Minibinder variants against a bacteriocin immunity protein

Target, the bacteriocin immunity protein from Companilactobacillus: MKLNDNSEAKKVLSELYTDMNNAENVDTDGYCKELILSTYNLLDENYSLTHLFGKLKEDKKVLKALDGMGSGEDYMQKIDWMSHNPGFTVE

Starting binder: SNIAEEQLRQLREERKMERRELNFLENVIHNIGERYGVSQREVDRLVDKLERAFRRGPRSARSAARELLRRIKESGKESEFYRQLIRVLERFLQ

Structure prediction before any mutation:
Amino acid sequence: MKLNDNSEAKKVLSELYTDMNNAENVDTDGYCKELILSTYNLLDENYSLTHLFGKLKEDKKVLKALDGMGSGEDYMQKIDWMSHNPGFTVE
Amino acid sequence: SNIAEEQLRQLREERKMERRELNFLENVIHNIGERYGVSQREVDRLVDKLERAFRRGPRSARSAARELLRRIKESGKESEFYRQLIRVLERFLQ
């Protein structure tokens, strides 16, 4: 049995989704909410957390949305951490 | 036939994706509940309602979310927890 725990990544994505949807005048076209959901759906596939969160970190619309959020800097730090730390897997 | 086998494989992948999206919504309910100090019993009750709506319908996360949203709005419950949950469900359904 493979012990693979993506729970922190799932938590970060679901919290970001929640806070982004509650922020005024952020992600009004819905691009970021769809990207967050699709990223969540890929967490149990053969993709590294570094790859998935690296793509979020580089997305200009994600960066713009985070700039419009009061919690945006905290989420940028979490995304950056995930993009450089593949060690969230539990043995 | 190979066509039937491919159609079954696609159905299984669609079912898997719908389950993942349902689990995503459940995580959202838990996160909002934690933020506003809602009891675990109330959060579990809402998750159970979402799961039942999923099983009784077309096994679609969006259909289950729509049913949960309808029930919440009909209940008339007013709290910051329910306002945030309604907003997130509406955005999910857009």
């Amino acid at each position: 049995m493979k012990l693979n725990d993506n729970s922190e990544a799932k938590k970060v994505l679901s919290e970001l989704y929640t806070d982004m949807n509650n922020a005024e005048n952020v992600d009004t076209d819905g691009y970021c909410k769809e990207l967050i959901l699709s990223t969540y759906n890929l967490l149990d596939e053969n993709y590294s957390l570094t790859h998935l969160f690296g793509k979020l970190k580089e997305d200009k619309k994600v960066l713009k949305a985070l700039d419009g959020m009061g919690s945006g800097e905290d989420y940028m730090q979490k995304i950056d951490w995930m993009s450089h730390n593949p060690g969230f897997t539990v043995e | 036939s190979n066509i039937a086998e491919e159609q079954l494989r696609q159905l299984r992948e669609e079912r898997k994706m719908e389950r993942r999206e349902l689990n995503f919504l459940e995580n959202v309910i838990h996160n909002i509940g934690e933020r506003y100090g809602v009891s675990q019993r109330e959060v579990d009750r809402l998750v159970d309602k979402l799961e039942r709506a999923f099983r009784r319908g077309p096994r679609s996360a969006r259909s289950a979310a729509r049913e949960l949203l309808r029930r919440i709005k009909e209940s008339g419950k007013e709290s910051e927890f329910y306002r945030q949950l309604i907003r997130v469900l509406e955005r999910f359904l857009q």

All structures and outcomes described here were predicted by a model, and none was measured experimentally.

Variant 1. The starting binder, the first parent sequence, received p.Arg62Phe/p.Phe92Arg. Arg62 in helix 3 had formed a salt bridge with target Glu34, while Phe92 in helix 4 had grazed target Tyr17 and Leu37. The predicted effect was negative, and no reliable binding arrangement emerged. Losing the charge pair or placing a charge beside hydrophobic residues could each have been responsible.

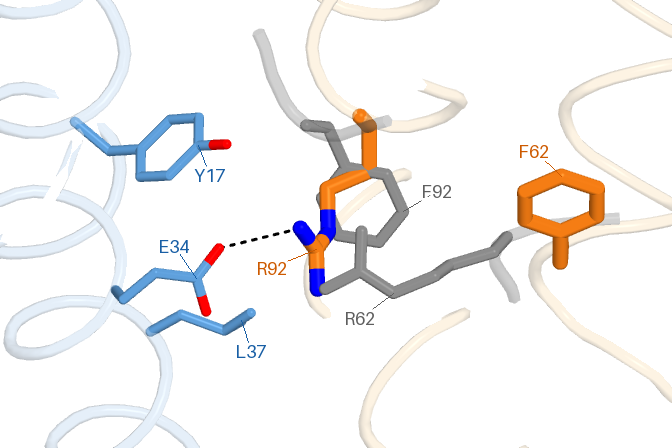
Mutations p.Arg62Phe/p.Phe92Arg, with old side chains in gray, new ones in orange, and target Tyr17, Glu34 and Leu37 in blue. Only one of the repeated predictions is pictured each time, with dashes for its possible hydrogen bonds; the discussion ignores those that don't recur across predictions.

Variant 2. In helix 1, p.Arg20Glu replaced an arginine that had hydrogen-bonded to the backbone of target Asn41 and paired with target Glu45. By the model, this variant was less likely to bind. Its placement was uncertain, but repulsion between the new carboxylate and Glu45 was a plausible cause.

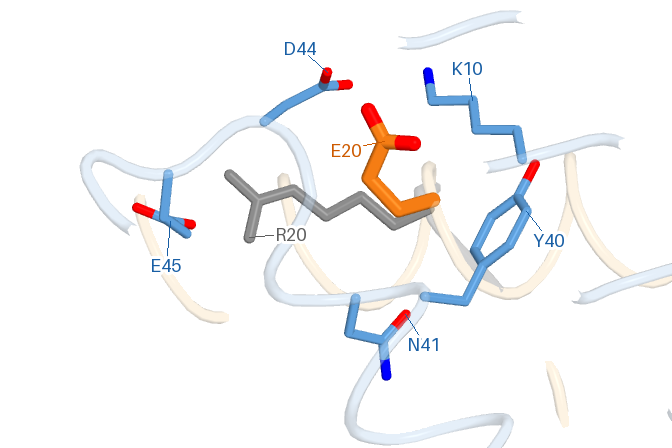
Mutation p.Arg20Glu with target Lys10, Tyr40, Asn41, Asp44 and Glu45.

Variant 3. The mutations were p.Phe24Thr/p.Phe92Tyr. Phe24 in helix 1 had rested against target Ser14, Tyr17, Leu37 and Tyr40, a patch that binder Phe92 only skimmed. The pair was predicted to be severely damaging, and the binder could not be placed confidently. Small, polar threonine probably could not cover the surface as the ring had, although the new tyrosine may also have contributed.

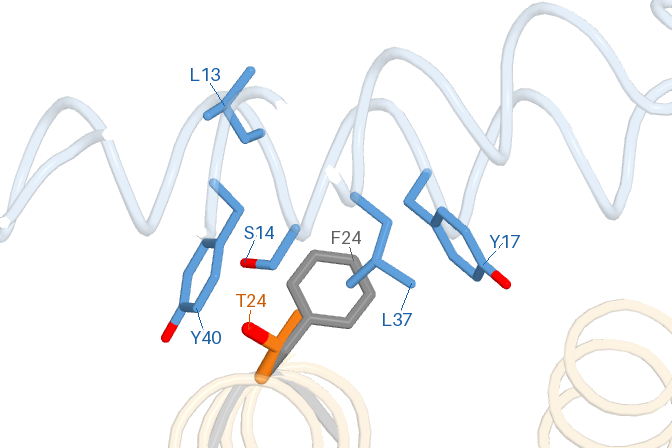
Mutation p.Phe24Thr, overlaid on the parent's pose, with target Leu13, Ser14, Tyr17, Leu37 and Tyr40.

Variant 4. With p.Phe24Ile/p.Gln84Glu, the same ring was replaced along with Gln84 in helix 4, which had leaned on and hydrogen-bonded to target Asn22. The modelled interaction became much weaker, with no dependable structure of the complex. Hydrophobicity without a broad ring may have been insufficient at position 24, but the added negative charge was an alternative explanation.

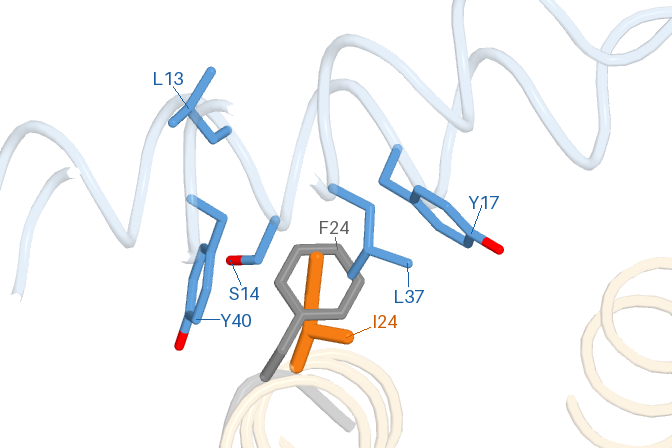
Mutation p.Phe24Ile with target Leu13, Ser14, Tyr17, Leu37 and Tyr40.

Variant 5. Mutation p.Glu21His altered a helix 1 residue that had touched target Leu37 and hydrogen-bonded to target Asn41. It was predicted to be tolerated, without clear gain, so the parent sequence stayed. Histidine preserved these contacts, which probably explained the tie. Additional contacts, from binder Asn23 to target Tyr40 and binder Arg87 to target Asn21, brought no evident benefit.

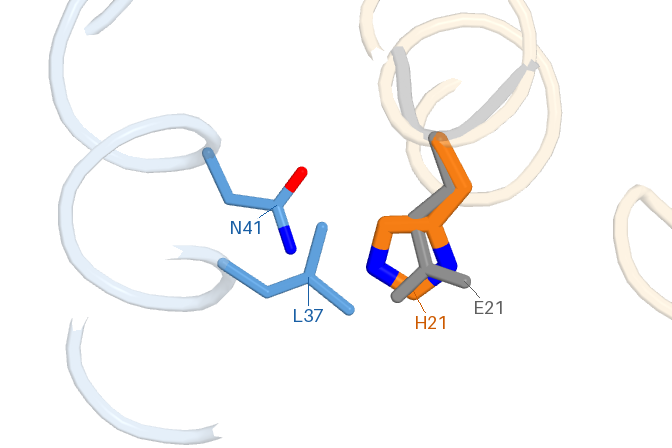
Mutation p.Glu21His with target Leu37 and Asn41.

Variant 6. In p.Met17Phe, a helix 1 methionine lying against target Asn41 became aromatic. The predicted effect was about neutral, and the mutation was not kept. Phenylalanine met the same residue, suggesting that a ring added little there.

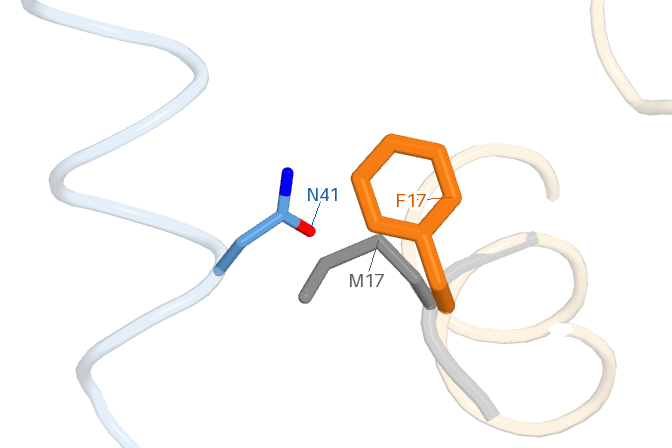
Mutation p.Met17Phe with target Asn41.

Variant 7. Next came p.Arg20Lys/p.Arg59Gly. Arg20 had engaged target Asn41 and Glu45, whereas the loop residue Arg59 had no consistent target partner. The modelled interaction grew stronger, and this became the parent sequence. Lys20 retained the arginine's interactions, settled against Asn41 and hydrogen-bonded to the backbone of target Leu43. Binder Lys16 now also paired with Glu45, and binder Glu13 no longer sat unfavorably near it, although binder Gln84 lost its hydrogen bond. Better charge matching around Glu45 was a likely reason, though neither mutation was tested alone.

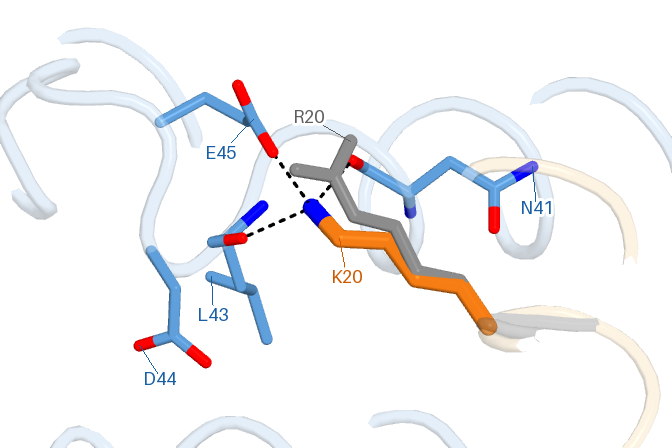
Mutation p.Arg20Lys with target Asn41, Leu43, Asp44 and Glu45.

Variant 8. Both mutations in p.Glu21Asp/p.Ile32Val shortened helix 1 side chains. Glu21 had reached target Leu37 and Asn41, and Ile32 had rested on target Thr18. The predicted effect was strongly negative, leaving the binder's position unresolved. Reduced reach at either site, or the lower helix propensity of the replacements, might have accounted for it.

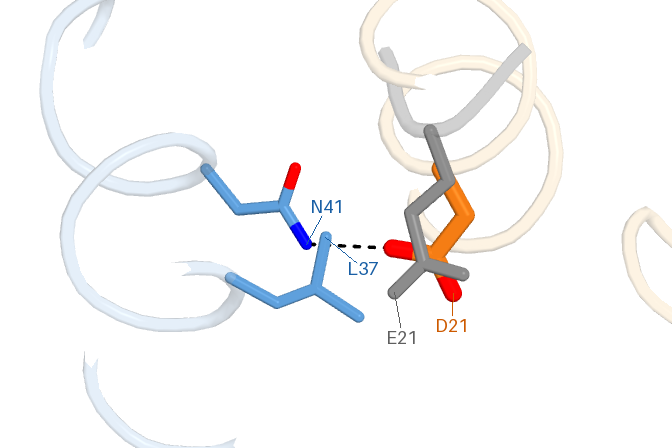
Mutation p.Glu21Asp with target Leu37 and Asn41.

Variant 9. Mutation p.Lys16Arg exchanged the helix 1 lysine that had formed a salt bridge with target Glu45. It was predicted to be advantageous and was carried forward. Arg16 kept the bridge, while binder Asn27 lost a hydrogen bond to target Tyr40. The broad guanidinium group may have met the carboxylate more favorably, but the contacts alone did not explain the gain.

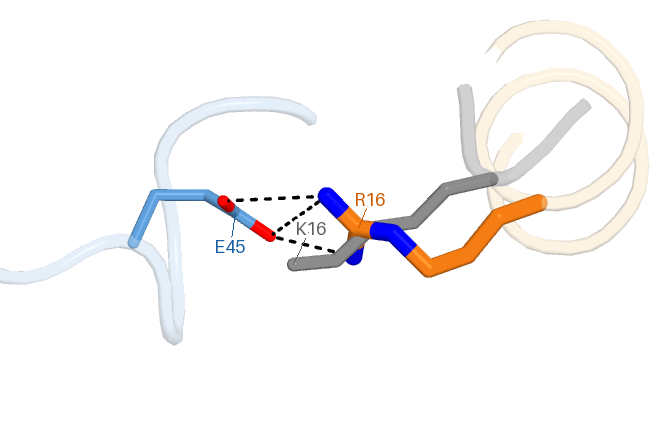
Mutation p.Lys16Arg with target Glu45.

Variant 10. The combination p.Lys20Arg/p.Gln84Glu replaced the lysine contacting target Asn41, Leu43 and Glu45 and the glutamine touching target Asn22. The model rated it far less likely to bind and gave no trustworthy arrangement. Because arginine had been accommodated in the starting binder and Glu84 had also featured in variant 4, the acid was the likelier cause, though it was never isolated.

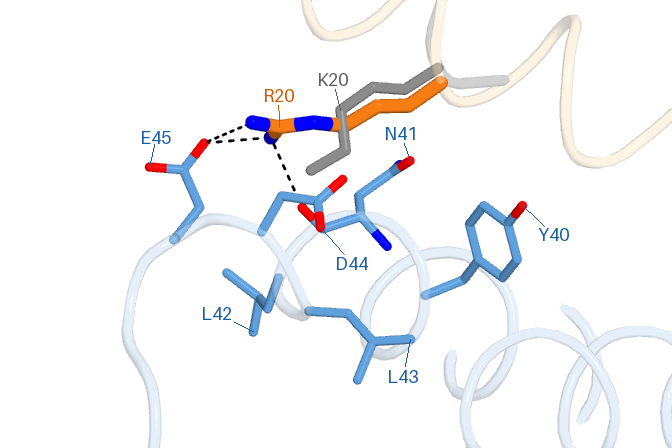
Mutation p.Lys20Arg with target residues Tyr40 through Glu45.

Variant 11. This variant carried p.Ile32Leu/p.Arg91Met. Ile32 had contacted target Thr18. Arg91 in helix 4 had hydrogen-bonded with target Asn21, Asp27 and Lys33, and formed a salt bridge with Asp27. The modelled interaction weakened sharply. Leu32 still met Thr18, and binder Asn27 regained its bond to target Tyr40, but Met91 merely lay against Asn21 and Lys33. Loss of the arginine's polar network probably dominated.

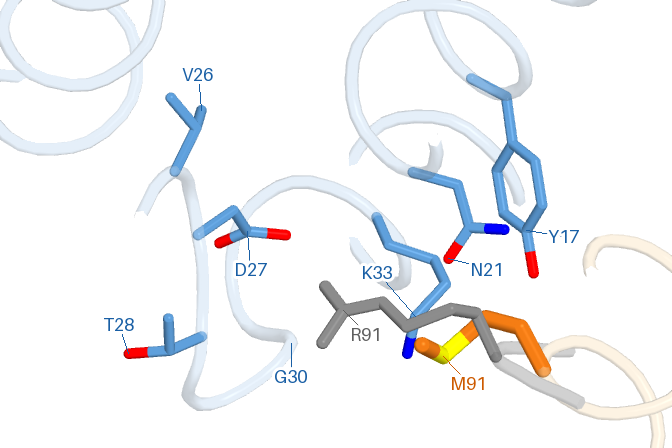
Mutation p.Arg91Met with target residues including Tyr17, Asn21, Asp27 and Lys33.

Variant 12. In p.Ile32Leu/p.Lys49Ile, the isoleucine on target Thr18 changed together with a helix 2 lysine that had no lasting target contact. The predicted effect was positive, and both mutations entered the parent sequence. Leu32 stayed on Thr18, Ile49 found no steady target partner, and the backbone of binder Gln84 hydrogen-bonded to target Asn22. Leucine may have suited the helix better, though credit could not be assigned. The result further implicated Met91 in variant 11.

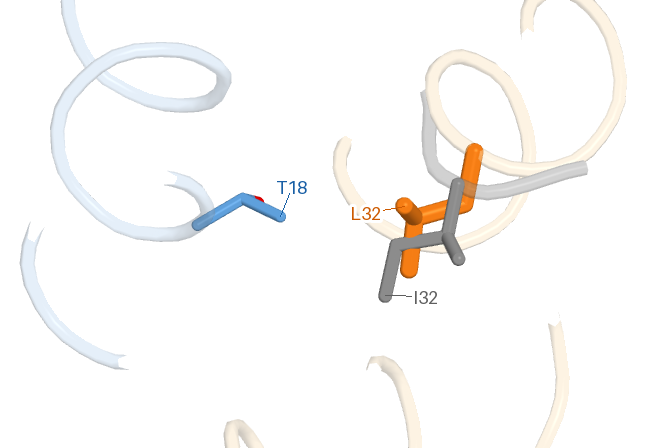
Mutation p.Ile32Leu with target Thr18.

Variant 13. Helix 1 received p.Leu32Val/p.Glu34His. Leu32 had sat against target Thr18, and Glu34 had only brushed target Lys11. Together the mutations were predicted to be highly damaging. Val32 scarcely reached Thr18, and His34 had no stable partner. Binder Lys20 and Asn31 gained contacts, but binder Gln84, Arg87 and Val88 in helix 4 lost some. As in variant 8, valine may have been too short, although it was never tested alone.

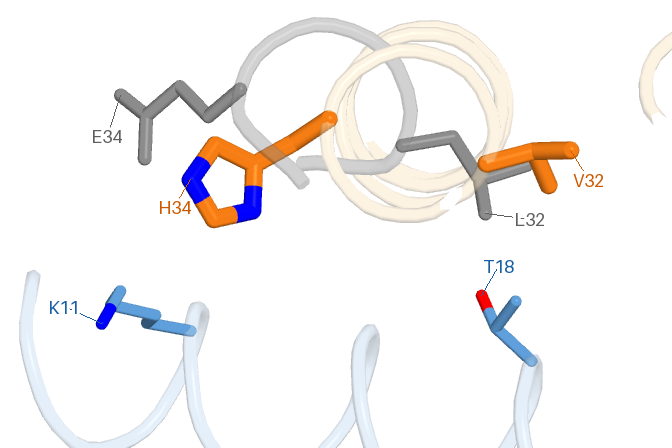
Mutations p.Leu32Val/p.Glu34His with target Lys11 and Thr18.

Variant 14. Mutation p.Val88Thr changed a helix 4 residue nestled against target Tyr17 and Thr18. By the model, the variant was more likely to bind, and it became the parent sequence. Thr88 kept the Tyr17 contact, gave up Thr18 and hydrogen-bonded to target Asn22. Adding a hydroxyl while preserving valine's shape apparently suited this partly polar site.

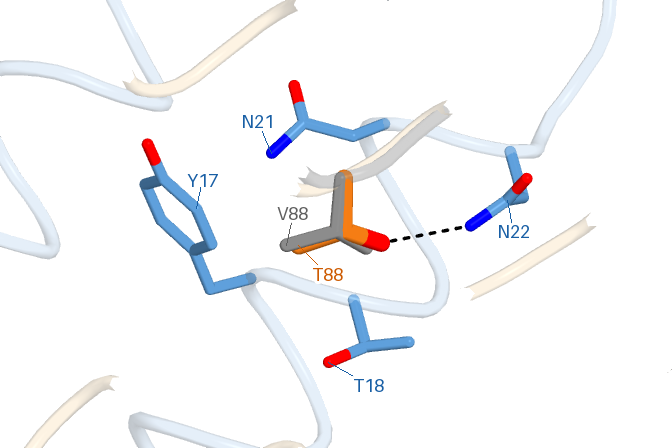
Mutation p.Val88Thr with target Tyr17, Thr18, Asn21 and Asn22.

Variant 15. The mutations p.Glu21His/p.Asn27Leu both lay in helix 1. Glu21 had contacted target Leu37 and Asn41, and Asn27 had made a hydrogen bond to target Tyr40 that came and went between models. The modelled interaction strengthened, and both were retained. Leu27 lay against target Lys10 and Ser14, while His21 kept only the Asn41 bond. Binder Phe24 gained contact with target Leu13, and binder Lys20 lost its bond to target Leu43. Since His21 had been neutral in an earlier background, the leucine's packing probably supplied the gain.

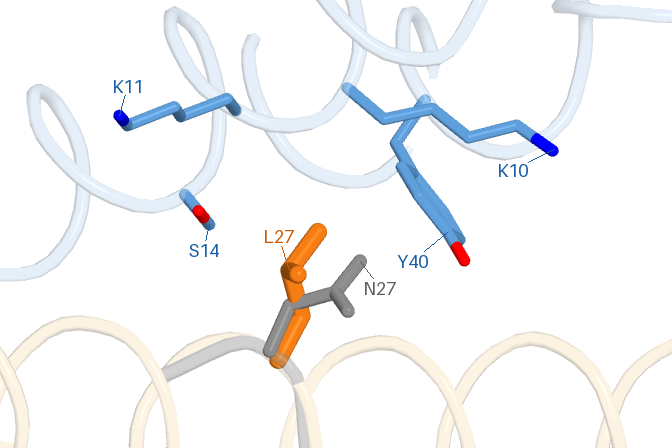
Mutation p.Asn27Leu with target Lys10, Lys11, Ser14 and Tyr40.

Variant 16. Mutation p.Leu27Pro replaced the leucine resting on target Lys10 and Ser14. A large negative effect was predicted. Pro27 made only glancing contact with target Ser14 and Tyr40, and binder Met17, Lys20 and His21 each lost an interaction with target Asn41. Proline, which lacks a backbone amide hydrogen, probably distorted helix 1.

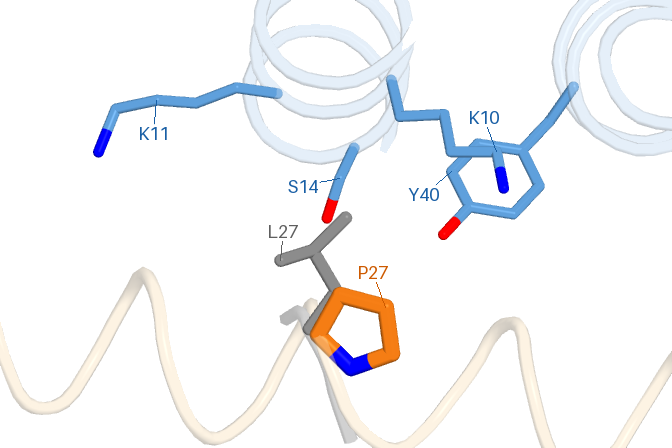
Mutation p.Leu27Pro with target Lys10, Lys11, Ser14 and Tyr40.

Variant 15 was the best overall, carrying p.Lys16Arg/p.Arg20Lys/p.Glu21His/p.Asn27Leu/p.Ile32Leu/p.Lys49Ile/p.Arg59Gly/p.Val88Thr. Its interface was confidently modelled, and it was predicted to be far more likely to bind than the starting binder.

Final sequence: SNIAEEQLRQLREERRMERKHLNFLELVIHNLGERYGVSQREVDRLVDILERAFRRGPGSARSAARELLRRIKESGKESEFYRQLIRTLERFLQ

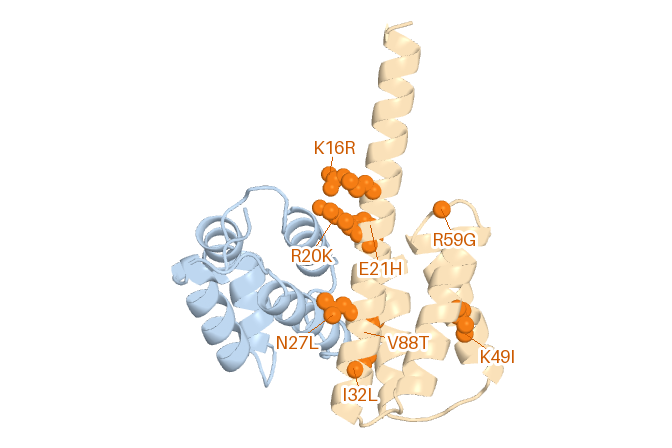
The final complex, with the target in pale blue, the binder in pale orange, and side chains that differ from the start as orange spheres.

The predictions favored an interface carried by binder helices 1 and 4. At its center, aromatic Phe24 covered target Leu13, Ser14, Tyr17, Leu37 and Tyr40, supported by hydrophobic Leu27, Leu32 and Phe92 on the binder. Around this core, the target's acids were met by basic side chains: binder Arg16 and Lys20 at Glu45, Arg35 at Asp19, and Arg91 at Asp27. Binder Glu34 paired with target Lys11. Hydrogen bonds ran from binder His21 (or glutamate) to target Asn41, binder Asn31 to target Ser14, and binder Thr88 to target Asn22.

On the binder, the predictions disfavored glutamate at position 20 and proline at 27. Evidence from paired mutations only also argued against replacing Phe24 or Arg91, introducing Asp21, Val32 or Glu84, and combining Phe62 with Arg92.